A proline in a glycine-rich loop stood at the centre of the site on this target, a probable molybdenum cofactor guanylyltransferase from Bacteroidota. Against it lay a 65-residue minibinder made of two helices and a connecting loop. All structures and outcomes here came from a structural model and, though plausible, were never confirmed by measurement.

Target sequence: MSGTPVTGVILAGGESRRMGTHKALVLWKNRPLIQWVYDALYPLCKEILIIANTGDFSFLNARVYPDNFPGTGPAAGIETALSRCSTPLALISSCDTPNLSTSLFSHLLDHHGTFEISIAGHDGTDEPLIGVYSRSASQYFHTALMSGNARPPRIIRQTRWQAIPITPELDFYRTDLFLNLNAPEDLNTH

Starting binder: MKKKMTKEEFIKAREKAYKPYKKMREIAEAKGAGNGANLNKEESKKYKKASKAAKEVNKKYKKQQ

The two are predicted to dock like this:
Amino acid sequence: MSGTPVTGVILAGGESRRMGTHKALVLWKNRPLIQWVYDALYPLCKEILIIANTGDFSFLNARVYPDNFPGTGPAAGIETALSRCSTPLALISSCDTPNLSTSLFSHLLDHHGTFEISIAGHDGTDEPLIGVYSRSASQYFHTALMSGNARPPRIIRQTRWQAIPITPELDFYRTDLFLNLNAPEDLNTH
Amino acid sequence: MKKKMTKEEFIKAREKAYKPYKKMREIAEAKGAGNGANLNKEESKKYKKASKAAKEVNKKYKKQQ
């Protein structure tokens, strides 16, 4: 099915990486963390962007950009992605959530509707770094970053946005779907 | 003394720090990876310096908010 063309985006900020190794490149189940996310996005996307200030991602078929406004956190990655996006919609993900599936991303696209931003919501938590972003929302992120004062939830709330509930009734649901691997010990429990 | 930047002073300081960062980004992109993964040692050093300068201006303004 060819629906609206979509750009996949992987936010791979390097500010919190381990010594000598970019977090996105750490192996989990014998593959780099970013590879799991890339593979989940790939079937749905015309192209994939990686937003990373450091690291060598040449093993993936993706364009790589640093933050336009470095040192301002995840909102900078989103602003950069939307500024570089060649499609009406960007499908954005963090790099350290390897259990996200193509079915989850497809579900977000299917329920996006006419909103500017639709992010995943689960267990009382909204996931700003996992969602569908209209390219036109870039102006909200750019304006906020020019002011020096923005966090993604605060910026998102200025848009026509929704949280799409991800609940156990969905056929792709699993309890560790949103597993986030922030530390080396997390790599051993899954 | 005062050290609190006005918004106008912040914009000017960022523009000054951003010029070398923007230049290095363009060079890096032309070499296939906008984050500088394909730059030689000398180029990488200049890129890191420019990125650090841009970060420092953003940090100072954010901190005073």

That proline, target P70, met binder Y21 from the first helix and A54 and K55 from the second, while the binder's loop ran beside target N53 to D56 and V64. Each trial made one replacement in the baseline, the best design up to that point, and only improvements were carried forward.

## Trial 1: Glutamate 29

With E to H at position 29, in the first helix, the binder was predicted to bind more weakly. Histidine still rested against target Y65, but the glutamate's salt bridge to target R84 disappeared, as did the one between binder K55 and target E15. The loss of charge pairing probably accounted for the decline.

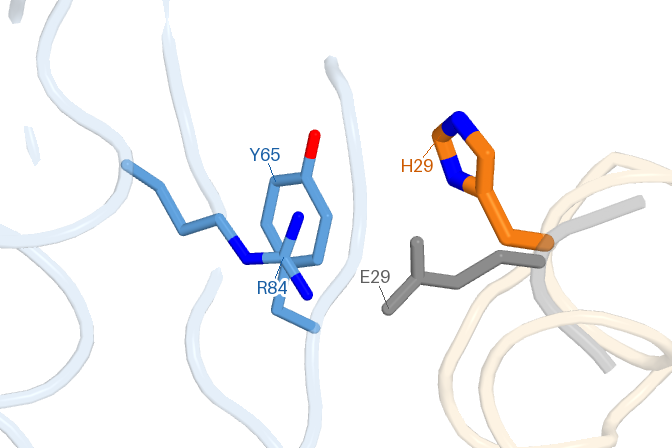
E to H at position 29 near target Y65 and R84, with the old side chain in gray, the new one in orange and target residues in blue. These views use one predicted model apiece and draw its polar contacts as dashes; the text goes by what most predictions agree on, which may be fewer bonds.

## Trial 2: Tyrosine 21

Y to I at position 21, also in the first helix, made predicted binding far weaker. The tyrosine had covered target P70 and hydrogen-bonded to the backbone of target D67. With isoleucine, the binder could not be placed reliably, suggesting that it depended on the aromatic ring, the hydroxyl or both.

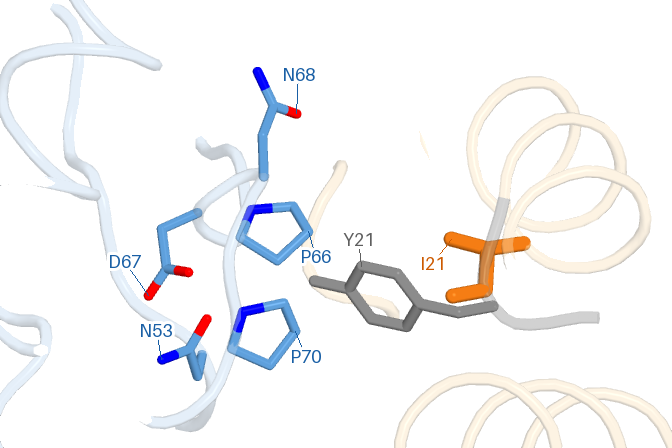
Y to I at position 21, with target D67, N68 and P70.

## Trial 3: Arginine 25

The design with R to I at position 25 was predicted to bind more tightly and became the baseline. This first-helix position gave up a hydrogen bond to target N68 but stayed against target P66, whose nonpolar ring may have preferred a compact hydrocarbon neighbour. Binder E29 also gained a hydrogen bond to target Y65, and binder N35 reached P66.

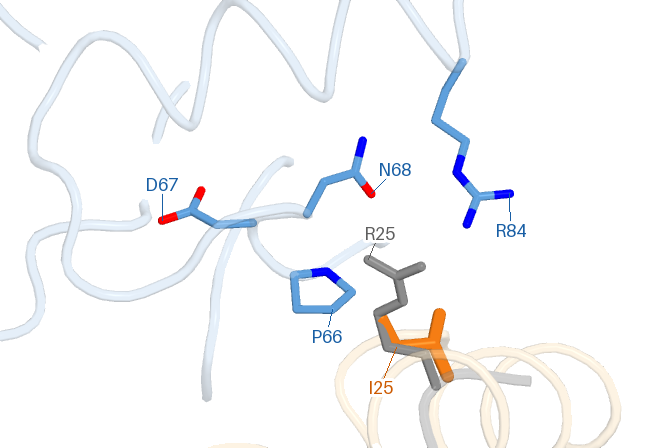
R to I at position 25, beside target P66 and N68.

## Trial 4: Arginine 14

Predicted binding hardly changed after R to Q at position 14, in the first helix. Glutamine kept the arginine's contact with target M146 and added target F69, while binder F10 also met M146. The extra contacts brought no evident benefit, and arginine stayed.

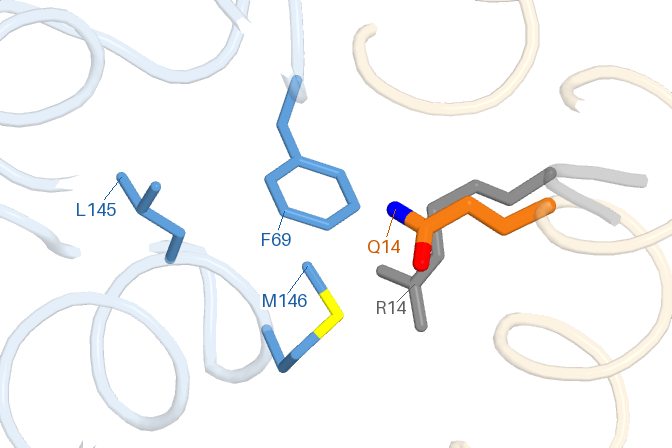
R to Q at position 14, with target F69, L145 and M146.

## Trial 5: Isoleucine 25

I to V at position 25 gave a design predicted to bind about as tightly as the baseline. Valine still touched target P66, although binder N35 no longer did. A smaller branched side chain apparently sufficed, but isoleucine was retained.

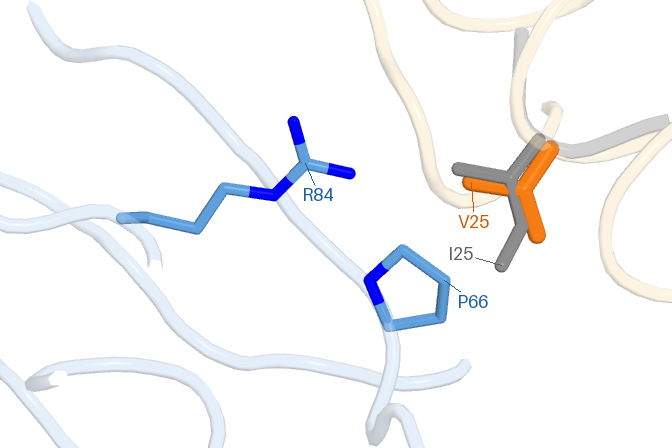
I to V at position 25, near target P66 and R84.

## Trial 6: Asparagine 35

After N to G at position 35, in the loop, the binder was predicted to bind far more weakly. Asparagine had hydrogen-bonded to the target backbone at T54 and G55 and lain against target V64 and P66. The glycine variant yielded no trustworthy arrangement of the complex, perhaps because it both removed an anchor and loosened the loop.

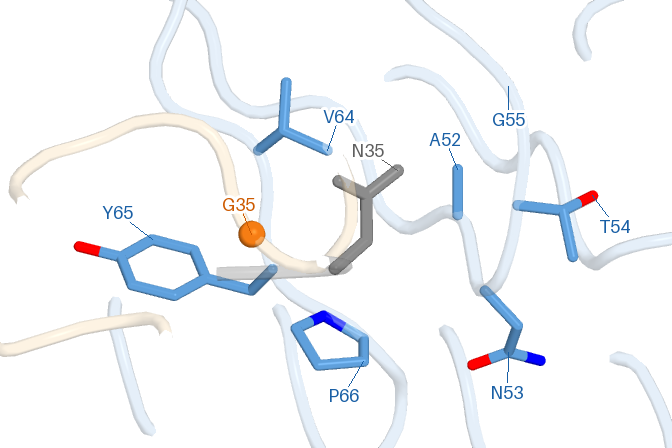
N to G at position 35, among target T54, G55, V64 and P66.

## Trial 7: Asparagine 35

N to F at position 35 produced a large fall in predicted binding. Phenylalanine preserved the packing with target V64 and P66 but not the hydrogen bonds. The loop's contacts also shifted: binder A33 took over from G34 in bonding to the V64 backbone, and binder A37 left target D56. Nonpolar bulk seemed a poor substitute for the amide.

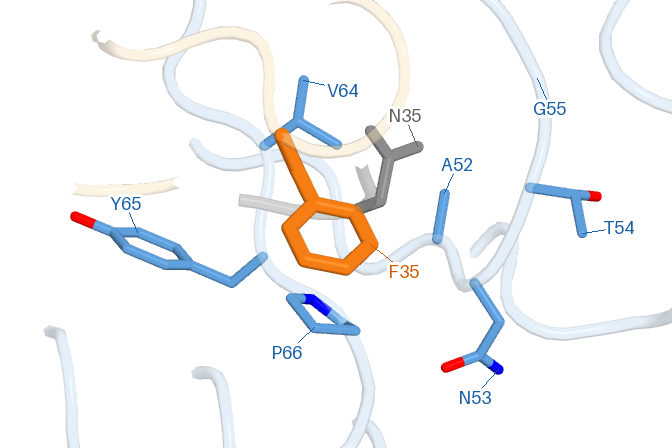
N to F at position 35, with target T54, G55, V64 and P66.

## Trial 8: Serine 51

With S to Y at position 51, in the second helix, the binder was predicted to bind more tightly, and the replacement was kept. Serine had only grazed target P70, whereas tyrosine lay against both that proline and target N53. The broad ring probably filled space that serine had left open. Binder K62 also came into contact with target T72.

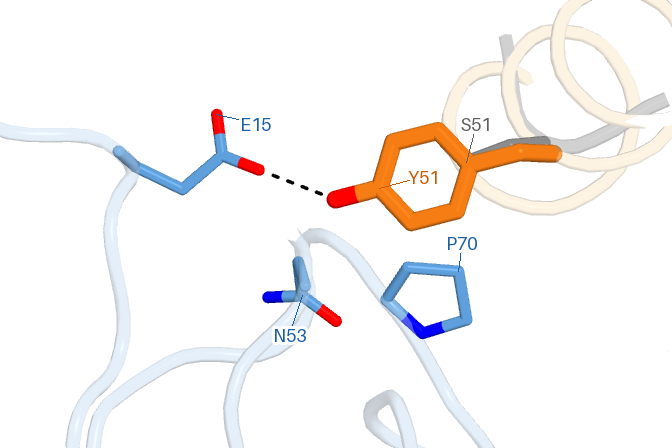
S to Y at position 51, beside target E15, N53 and P70.

## Trial 9: Asparagine 35

Far weaker binding was predicted for N to A at position 35. In this baseline, asparagine bonded to the target backbone at A52 and G55 and touched target V64 and P66; alanine met only target T54. Binder E29 and G34 lost their hydrogen bonds to the target as well. Together with glycine and phenylalanine, alanine pointed to a need for the polar amide here.

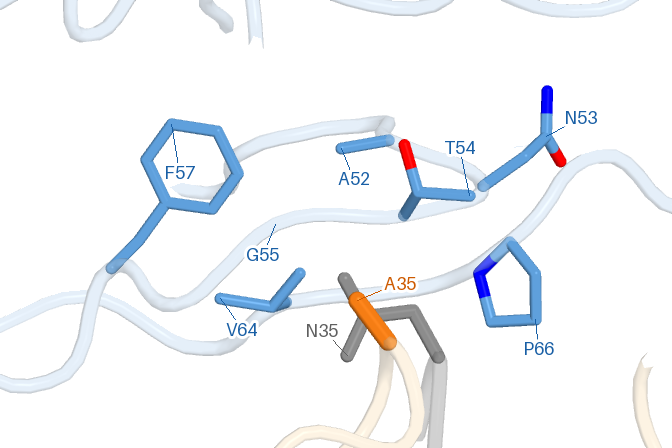
N to A at position 35, among target A52, T54, G55 and V64.

## Trial 10: Tyrosine 51

The variant with Y to M at position 51 was predicted to bind more weakly. Methionine reached the same target residues, N53 and P70, while binder N35 traded target P66 for N53. These contacts did not clearly explain the decline, though a rigid ring may have fitted the proline better than a flexible chain.

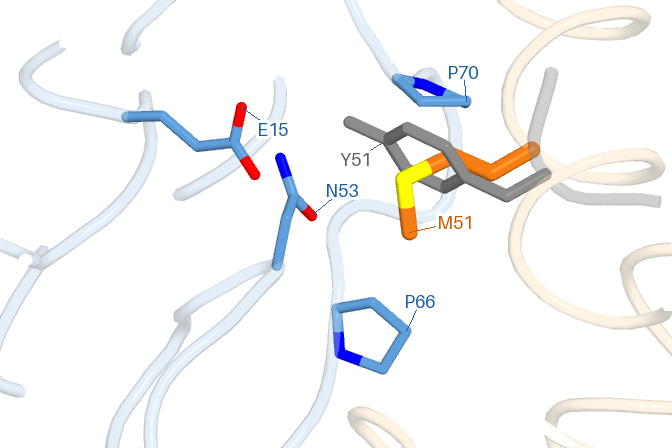
Y to M at position 51, near target N53, P66 and P70.

## Trial 11: Alanine 33

A to L at position 33, in the loop, left predicted binding essentially unchanged. Alanine had scarcely brushed target V64, while leucine spread over target D56, S58 and V64. However, binder N35 parted from target P66 and binder A54 from target P70. Gains and losses may have cancelled, and alanine remained.

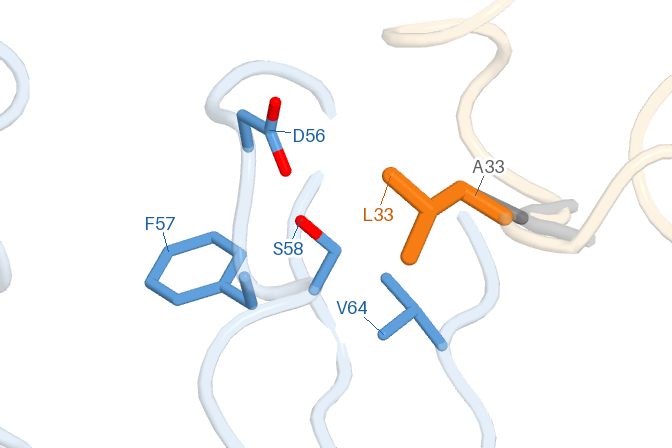
A to L at position 33, with target D56, S58 and V64.

## Trial 12: Glycine 34

Following G to D at position 34, the binder was predicted to bind more weakly. This loop position exchanged its backbone hydrogen bond with target V64 for contact with target Y65, and binder E29 lost its hold on both Y65 and target R84. The aspartate may have distorted the loop or repelled the similarly charged E29.

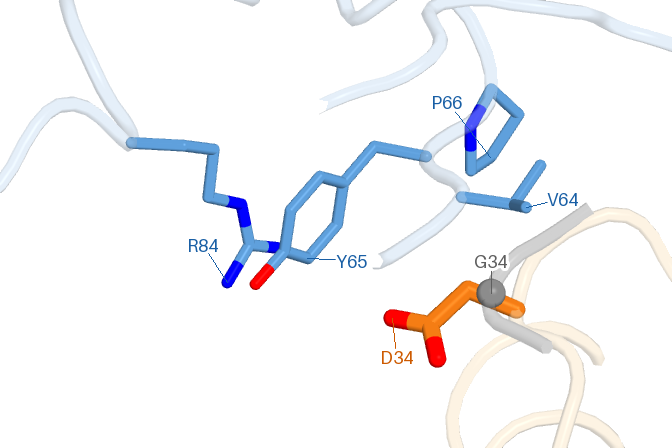
G to D at position 34, beside target V64, Y65 and R84.

## Trial 13: Arginine 14

Tighter binding was predicted for R to F at position 14, which entered the baseline. Arginine had by then been touching target F69 and M146; phenylalanine touched only F69, and binder K62 drew away from target T72. Since glutamine had also reached F69 without benefit, the gain plausibly came from pairing aromatic rings, though the contacts alone did not establish this.

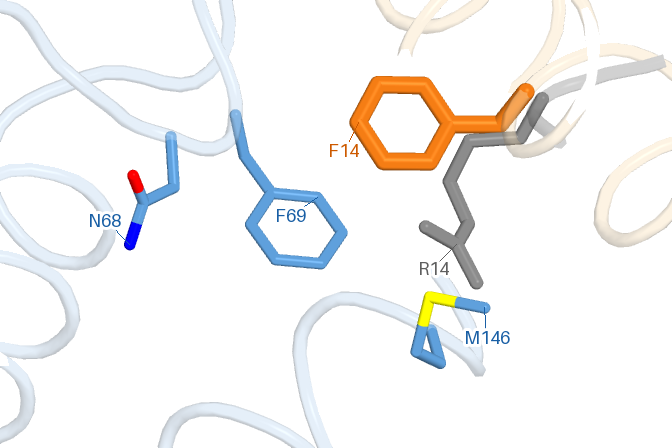
R to F at position 14, near target F69 and M146.

## Trial 14: Lysine 7

With K to R at position 7, early in the first helix, the binder was predicted to bind much as before. Arginine preserved the hydrogen bond to target S147 but not the packing against it. Either long donor seemed adequate, and lysine stayed.

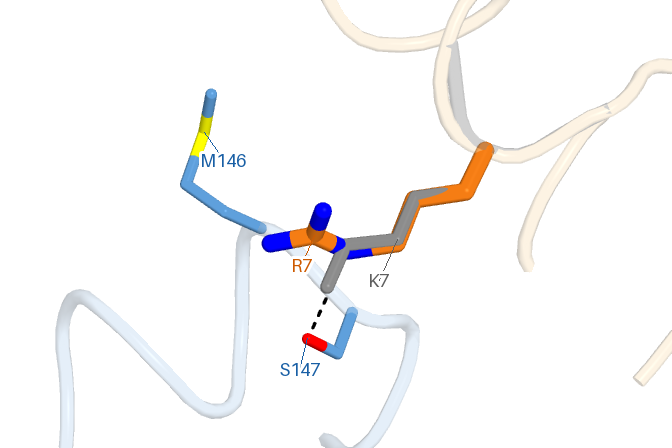
K to R at position 7, with target M146 and S147.

## Trial 15: Lysine 55

K to M at position 55, in the second helix, weakened predicted binding. Methionine remained on target P70 but lost the lysine's salt bridge to target E15 and its contact with target G71. Because these side chains are similar in size, the missing charge was the likeliest cause.

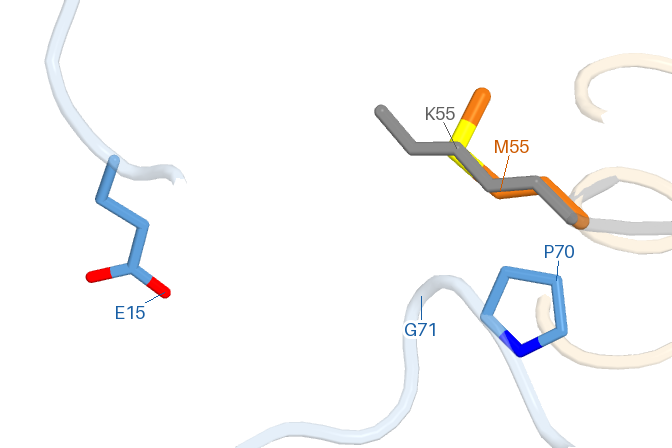
K to M at position 55, beside target E15, P70 and G71.

## Trial 16: Glycine 34

The design carrying G to M at position 34 was predicted to bind far more weakly. Glycine had paired its backbone with that of target V64, but methionine left the binder's placement too uncertain to interpret. As aspartate had also done harm, the loop probably needed glycine's small size or conformational freedom.

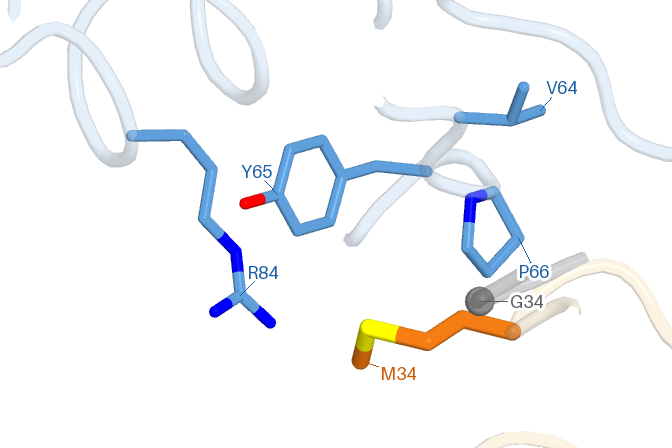
G to M at position 34, near target V64, Y65 and P66.

## Trial 17: Lysine 62

K to R at position 62, late in the second helix, made no appreciable difference to predicted binding. Lysine had only skimmed the target, whereas arginine hydrogen-bonded to the backbone of target G71 and leaned on target T72. The cost of ordering a long side chain may have offset these contacts, and the replacement was not kept.

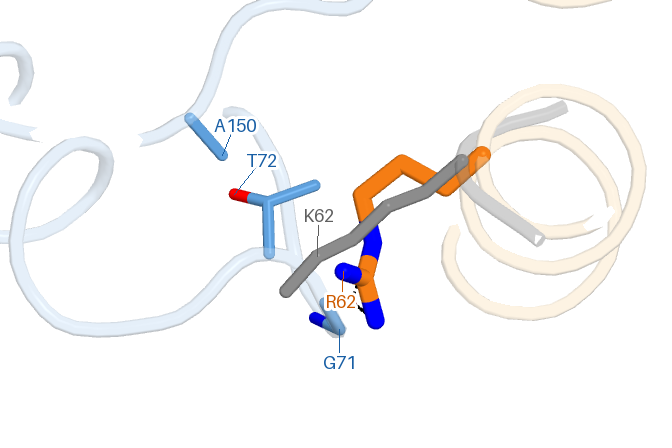
K to R at position 62, with target G71, T72 and A150.

## The resulting design

The best design combined R to I at position 25, S to Y at position 51 and R to F at position 14. It was predicted to bind far more tightly than the starting binder, with a confidently modelled interface.

Final binder: MKKKMTKEEFIKAFEKAYKPYKKMIEIAEAKGAGNGANLNKEESKKYKKAYKAAKEVNKKYKKQQ

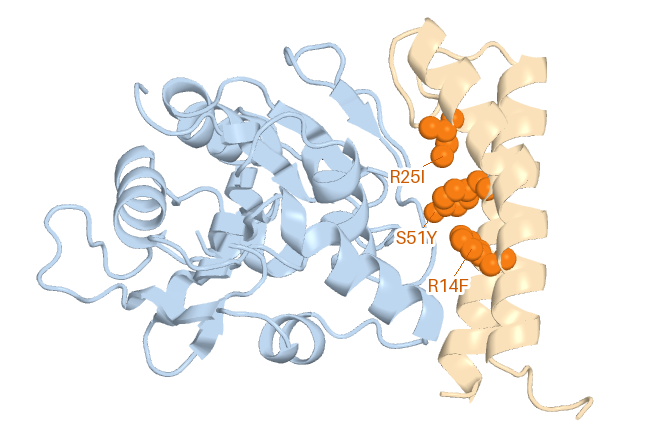
The whole final complex, with the target in pale blue, the binder in pale orange and the side chains that differ from the start as orange spheres.

## What the target wanted

The predictions favored aromatic and nonpolar cover for the target loop from P66 to P70. On the binder, that meant tyrosines at positions 21 and 51 around target P70, phenylalanine at 14 against target F69, and isoleucine or valine at 25 against target P66.

Around this patch they favored specific polar partners. Binder G34 and N35 hydrogen-bonded to the target backbone, while binder E29 and K55 supplied opposite charges to target R84 and E15, respectively. Binder positions 7, 33 and 62 tolerated the replacements tried but gained nothing from them. By these predictions, the changes to avoid were adding a side chain at 34, removing the amide at 35, exchanging either tyrosine for a nonaromatic residue, and neutralizing 29 or 55.